# Pairing with a strand edge on a prolyl 4-hydroxylase domain

An exposed strand poses two chemical problems at once. Its backbone needs precisely placed hydrogen-bond partners, while its side chains, here a mix of aromatic, aliphatic and charged groups, need compatible neighbours. This site belongs to a Pseudomonadota protein containing a prolyl 4-hydroxylase alpha subunit Fe(2+) 2OG dioxygenase domain.

Target sequence: MIWLEKHNIDSEDTIKTISFINKYFETNKCCAEHPNCEHPKSQTDNMLFNNDEVRAYKDSFYKALRSFLKKDYQLIYEKAWSYFATELNNFTWHDHVNIRSNIEKVEEYSGIIYLNHSDRGTLFEDDNFFWSIKPKVNHWYIWPSHLQHTPQVGTTENMRYIIATAVGVKVALK

Starting 64-residue minibinder: EDIELEVIVRAKNYEEAREKVARLVDEHFDPRIKIRLVTVELIDPDGKTLKTFTLTEEELRRLR

In silico complex, binder last:
Amino acid sequence: MIWLEKHNIDSEDTIKTISFINKYFETNKCCAEHPNCEHPKSQTDNMLFNNDEVRAYKDSFYKALRSFLKKDYQLIYEKAWSYFATELNNFTWHDHVNIRSNIEKVEEYSGIIYLNHSDRGTLFEDDNFFWSIKPKVNHWYIWPSHLQHTPQVGTTENMRYIIATAVGVKVALK
Amino acid sequence: EDIELEVIVRAKNYEEAREKVARLVDEHFDPRIKIRLVTVELIDPDGKTLKTFTLTEEELRRLR
């Protein structure tokens, strides 16, 4: 099931996180594995939550995850990254299922938060439907990692700042 | 906080589309979440838009 939670994140913490993301992409301008690549780098590495500049968003994610699960859990793995979708860097339909998380009793969850205004969100699919949730600033959206999804392509000239997560957990029985 | 959904649904007609959207909400959304508004695009099997409509929280509740 999908979970949504609002977080009150201080503007100073948002500025710190955005500044870190901007600096990352300033130093990593191209996705290039090839000398003449025209594709800008569209995604950070998966260790975003290891950076102190992002701590407010890390803490808010795990607060939202605890509210969703309502049970104690052991974190098995964590991935967190920032990305933006452009016409040049559109992502395919995908999930975040990890082969290692097929270990018995590991549950896998994905999340997204929008740091600034966006009229475009995440598109989900099943057999008969496509659906999206209208983004709200500083709301964590959490869903089971097996759900197929893709970013909706943005049409605004303004940079959208997005953090995504994928986690594996073992939920306590009691 | 309440959410707003945008849904594209493949269905024969308006009544089937409404029922399918209600089932989508029951299947995919935690019952603690309030859905304020659903904007629906109904498409035929060929992907052509037949109708665009909305469902309010009250209308959605009556279908569920």

The binder's first strand pairs with target residues N128 to K134, while a helix and the following loop reach toward the target's N-terminus. Every structure and binding effect here is computed, not measured. Each mutant is built on, and compared with, the best design so far, called the working design.

## The paired strand and the loop

Binder L5 touches target I133, while binder R32 rests against target W3 and K70 and hydrogen-bonds to the backbone of S67 and F68. Would L5F with R32L be an upgrade for binding?

Result: No, a predicted downgrade, with no reliable placement on the target. Leucine cannot make arginine's side-chain hydrogen bonds, and phenylalanine may crowd the strand, but either edit could be responsible.

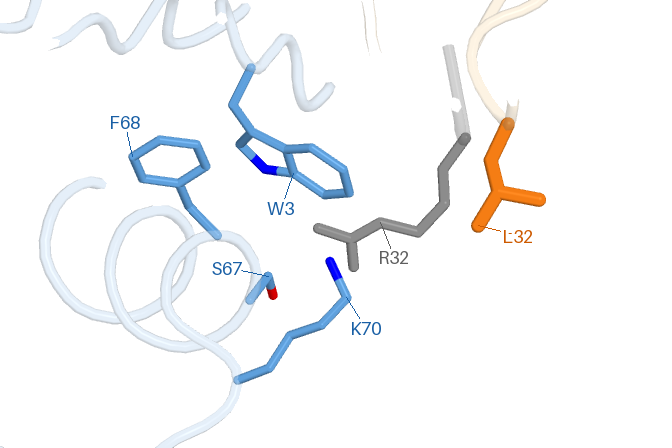
Binder edit R32L near target W3, S67, F68 and K70, with the old side chain gray, the new one orange and target residues blue. In every panel, a dashed line is a polar contact in that particular model; the text goes by what most predictions agree on, which may be fewer bonds.

Binder F29 nestles among target I2, W131 and I133. Binder D30 touches target W3 and pairs backbones with I2. What would happen to binding with F29K and D30P?

Result: It would probably weaken sharply, and the complex becomes uncertain. Lysine brings charge to a greasy patch, and proline lacks a backbone NH, so both are plausible culprits.

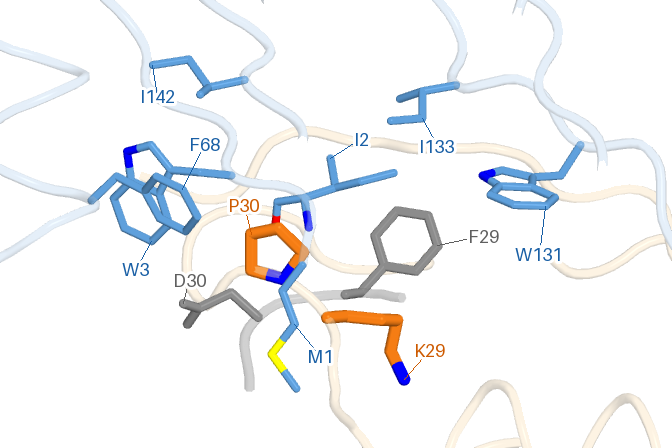
F29K and D30P laid onto the earlier design's pose, near target I2, W3, W131 and I133.

## The helix and its neighbours

Binder L24 lies against target F129 and W131, and binder L5 against I133. How is binding affected by L5I and L24M?

Result: Positively, in the prediction, and this becomes the working design. I5 now touches target W131, while M24 keeps both aromatic partners. Isoleucine suits strands and flexible methionine can mould itself to rings, so either may help.

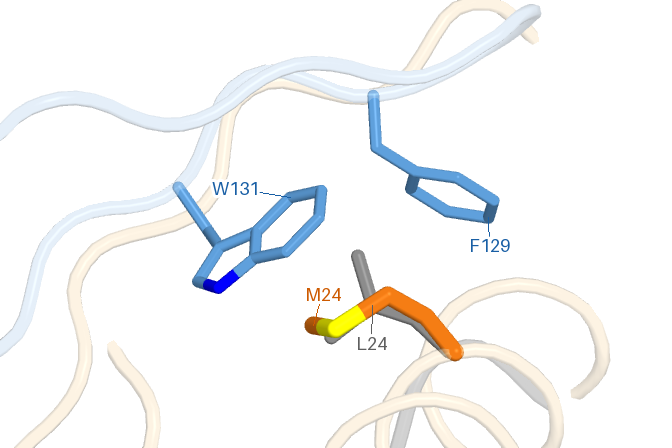
L24M beside target F129 and W131.

Binder K20 leans on target F129, and binder E27 sits near the like-charged target D126. Would swapping in K20R and E27R be an upgrade?

Result: No, more of a wash computationally, so neither is kept. R20 still touches F129, and R27 forms salt bridges with target D126 and D127. Small packing losses elsewhere, including binder I33 against target L4, may offset the better charge match.

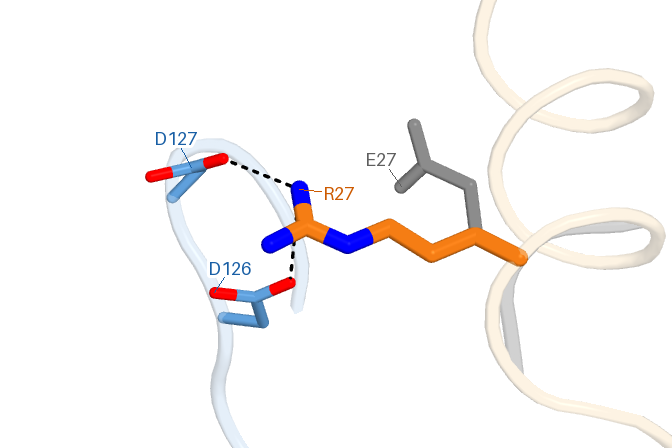
E27R beside target D126 and D127.

Binder V7 only grazes target F129, F130 and W131, while binder R32 bonds to the target's S67 and F68 backbone. Suppose V7T and R32K were introduced: what would happen?

Result: Binding would probably weaken greatly, with no dependable docking. Lysine keeps the charge but lacks arginine's broad hydrogen-bonding head, and threonine adds polarity beside aromatic rings. Their effects cannot be separated.

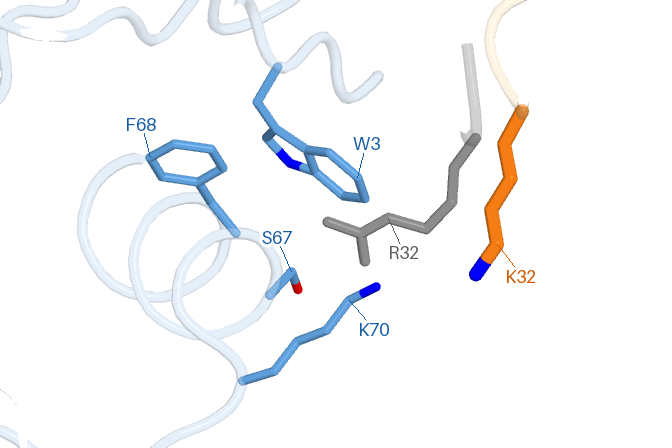
R32K near target W3, S67, F68 and K70.

Binder E27 still faces target D126, and binder D30 adjoins target I2 and W3. How is binding affected by E27L and D30W?

Result: Very negatively, by prediction, and the binder has no clear position. Leucine removes a repulsion, so suspicion leans toward tryptophan, whose bulk could distort the loop.

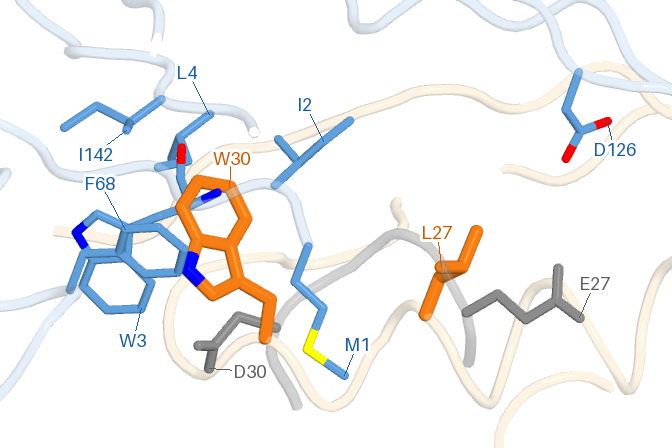
D30W and E27L laid onto the earlier design's pose, near target I2, W3 and D126.

Binder I5 touches target W131. Would I5K, with E27N replacing the acid near target D126, be an upgrade?

Result: No, a large predicted downgrade that leaves the pose unresolved. Asparagine should ease the charge conflict, making lysine in a hydrophobic seam the likelier problem.

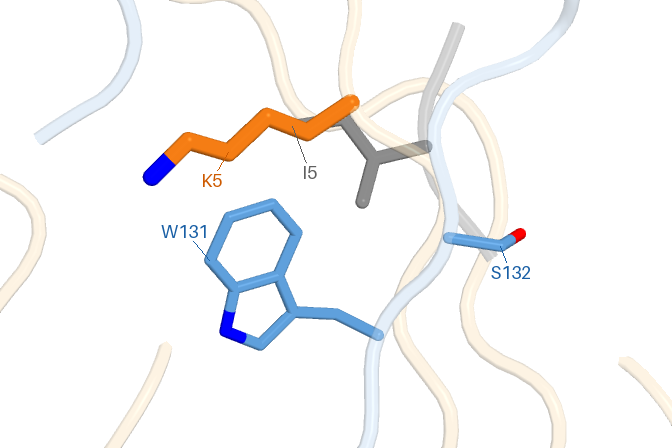
I5K near target W131 and S132.

Binder V7 skims the target's aromatic stretch, and binder M24 covers F129 and W131. What would V7I and the reversion M24L do to binding?

Result: It would probably weaken. L24 touches the same rings and I7 remains marginal, but binder R10 loses its backbone bond to target N128, and binder I33 leaves target L4. This fits a preference for methionine, although V7I could also be responsible.

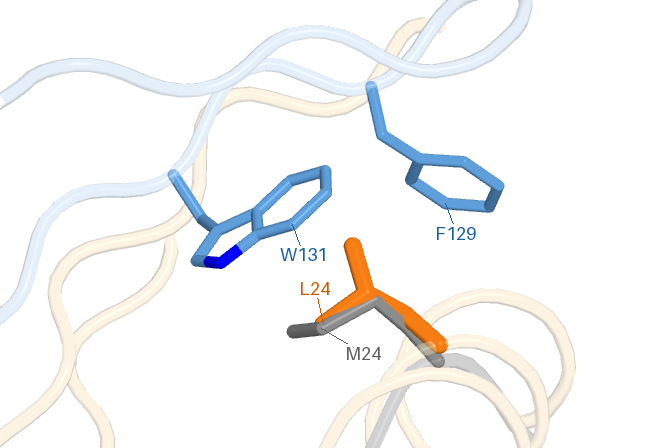
M24L beside target F129 and W131.

Binder I3 contacts target L4 and I133, and binder E27 remains near D126. How is binding affected by I3A and E27R?

Result: Positively, as modelled, and both edits enter the working design. A3 makes little contact, while R27 bridges to target D126 and D127. Binder E1 gains contact with target E5 and a bond to the K6 backbone, though binder R10 lets go of N128. Since E27R brought no gain alongside K20R, the smaller alanine may matter, perhaps by letting the chain end settle.

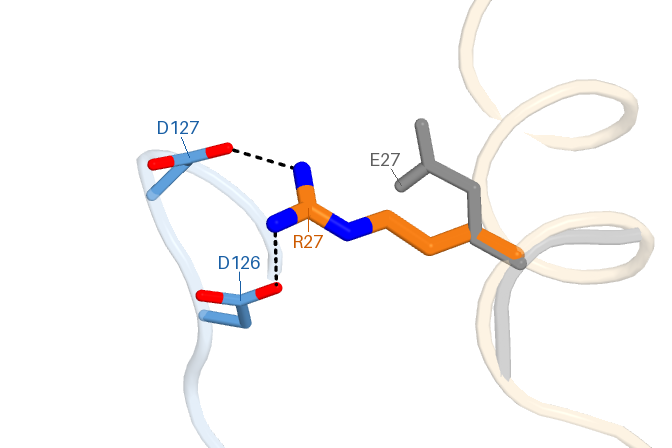
E27R with target D126 and D127.

## The chain ends, strand and loop

Binder D2 makes a backbone hydrogen bond to target K136, and binder D30 makes one to target I2. Would D2L with D30I be an upgrade?

Result: No, a steep computed downgrade. L2 keeps its bond, but I30 gives up I2 and W3 for target M1, and binder E1 loses much of its hold. Regaining the R10 bond to target N128 does not compensate. A branched side chain may suit this loop poorly.

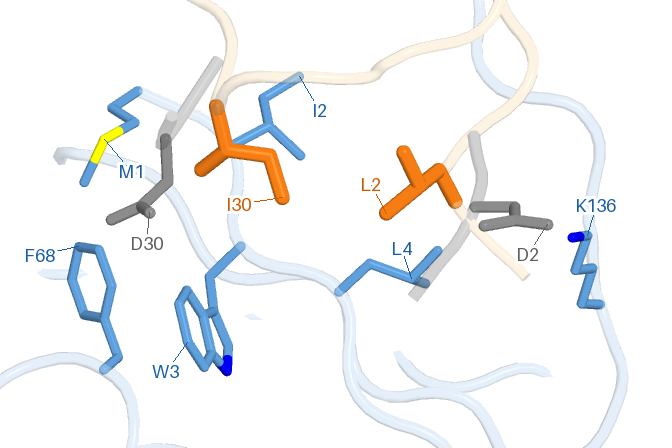
D30I and D2L near target M1, I2, W3 and K136.

Binder E1 runs along target L4, E5 and K6, bonding to the K6 backbone, while binder M24 meets F129 and W131. Suppose E1Y and M24F were introduced: how would binding respond?

Result: It would probably weaken considerably. Y1 touches only target E5. F24 keeps both partners, but binder F29 loses target W131, suggesting that the added ring crowds its neighbour.

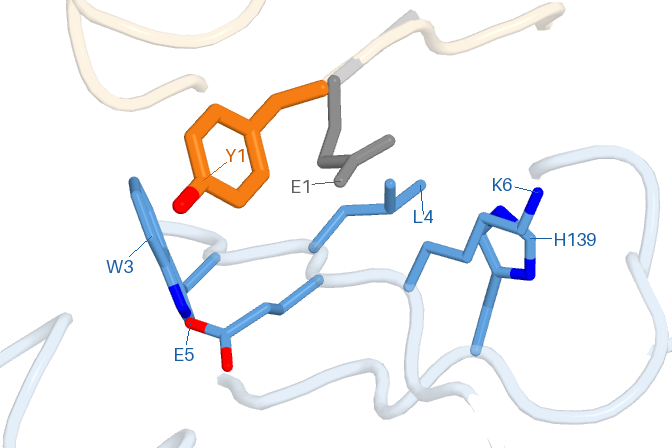
E1Y near target L4, E5 and K6.

Binder I5 now rests on target I133, and binder I8 both touches target F130 and pairs with its backbone. How is binding affected by I5F and I8V?

Result: The predicted effect is strongly negative. F5 reaches target W131 as well as I133, and V8 keeps the backbone bond but loses side-chain contact. The contacts hardly explain so large a drop, though both mutants carrying F5 fare poorly.

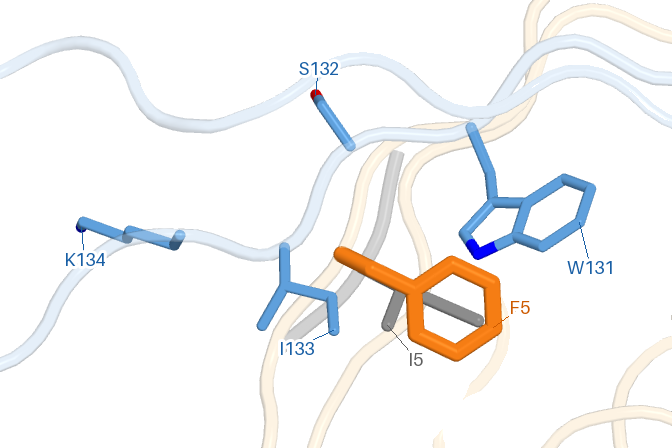
I5F near target W131, S132, I133 and K134.

Binder I8 lies against target F130, and binder F29 fills the patch at target I2, W131 and I133. Would I8V with F29E be an upgrade?

Result: No, a major predicted downgrade, without a trustworthy pose. As with F29K, burying charge here is probably costly, although I8V also appears in another poor mutant.

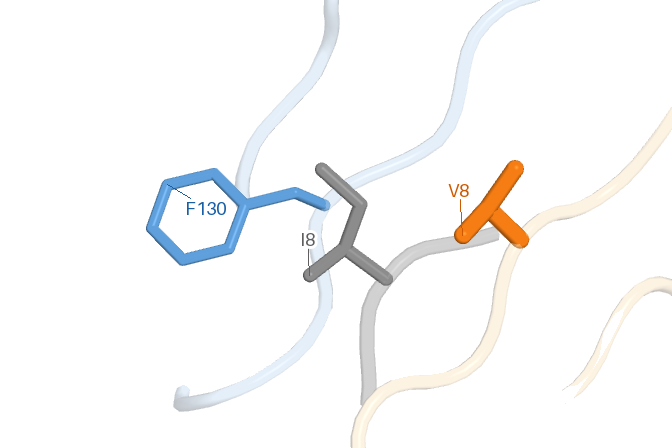
I8V laid onto the earlier design's pose, beside target F130.

Binder V9 touches target F129, and binder R32 spans target W3, S67, F68 and K70. What would happen with V9L and R32S?

Result: Binding would likely weaken. L9 retains F129, but S32 only brushes W3 and loses the hydrogen bonds. Arginine's reach seems worth its proximity to positively charged K70.

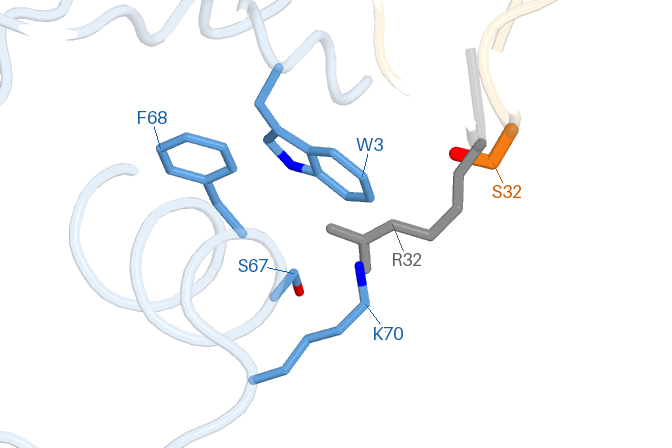
R32S near target W3, S67, F68 and K70.

Binder K20 contacts target F129, and binder D30 holds target I2 and W3. How is binding affected by K20F and D30V?

Result: Very negatively, in the model. F20 adds contact with target N128. V30 touches target M1 and W3 but loses the I2 backbone bond, and binder R32 detaches from S67 and F68. The loop's shape may depend on aspartate.

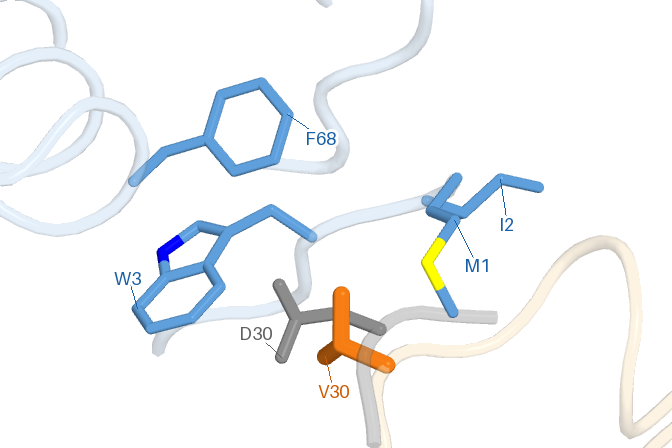
D30V near target M1, I2, W3 and F68.

Binder E1 lies along target L4 to K6, and binder K20 beside F129. Would E1V with K20R be an upgrade?

Result: No, the prediction is about even, and the working design stays. V1 touches only target L4, R20 keeps F129, and binder D2 gains a salt bridge to target K136. Losses and gains may cancel.

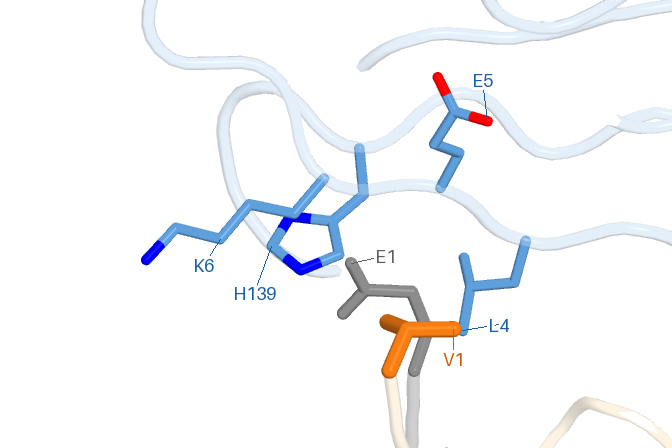
E1V near target L4, E5 and K6.

Binder I8 meets target F130 through both backbone and side chain, while binder K20 touches F129. Suppose I8T and K20R were introduced: what would happen to binding?

Result: It would likely improve, and both edits are kept. T8 retains only the backbone bond, and R20 stays on F129. Binder D2 gains the K136 salt bridge, while binder R27 loses D127 but keeps D126. K20R's earlier pairings were neutral, hinting at a role for threonine, but V8 lost the same packing, so contacts alone do not explain the gain.

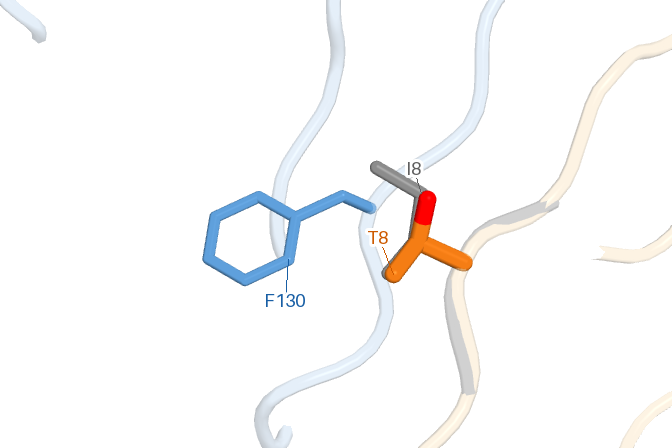
I8T beside target F130.

## The whole interface

The best design overall carries I3A, L5I, I8T, K20R, L24M and E27R. It has a confidently modelled interface and is predicted to bind far better than the start.

Final sequence: EDAEIEVTVRAKNYEEARERVARMVDRHFDPRIKIRLVTVELIDPDGKTLKTFTLTEEELRRLR

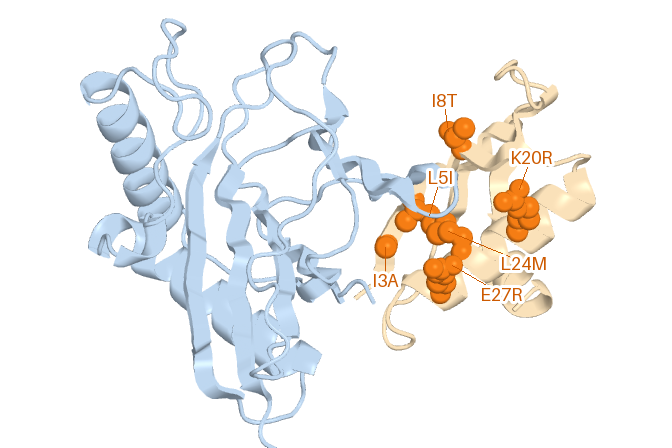
The final complex, with the target pale blue, the binder pale orange and side chains that differ from the start as orange spheres.

The predictions favor a strand whose positions 4, 6 and 8 pair with the backbone of target K134, S132 and F130. Threonine works at binder position 8, a small residue suits 3, and acids at 2 and 4 complement target K136 and K134.

Over target F129, W131 and I133, they favor fitted hydrophobic side chains: binder I5, V9, M24 and F29, flanked by R20, with R27 answering target D126. At the target's N-terminus, they favor keeping binder H28 and D30 bonded to I2, and R32 reaching past W3 to the S67 and F68 backbone.

Because edits came in pairs, individual blame remains uncertain. Still, the predictions argue against charge at binder positions 5 and 29, aromatic bulk at 5 and 24, proline or hydrophobic replacements for D30, and shorter substitutes for R32.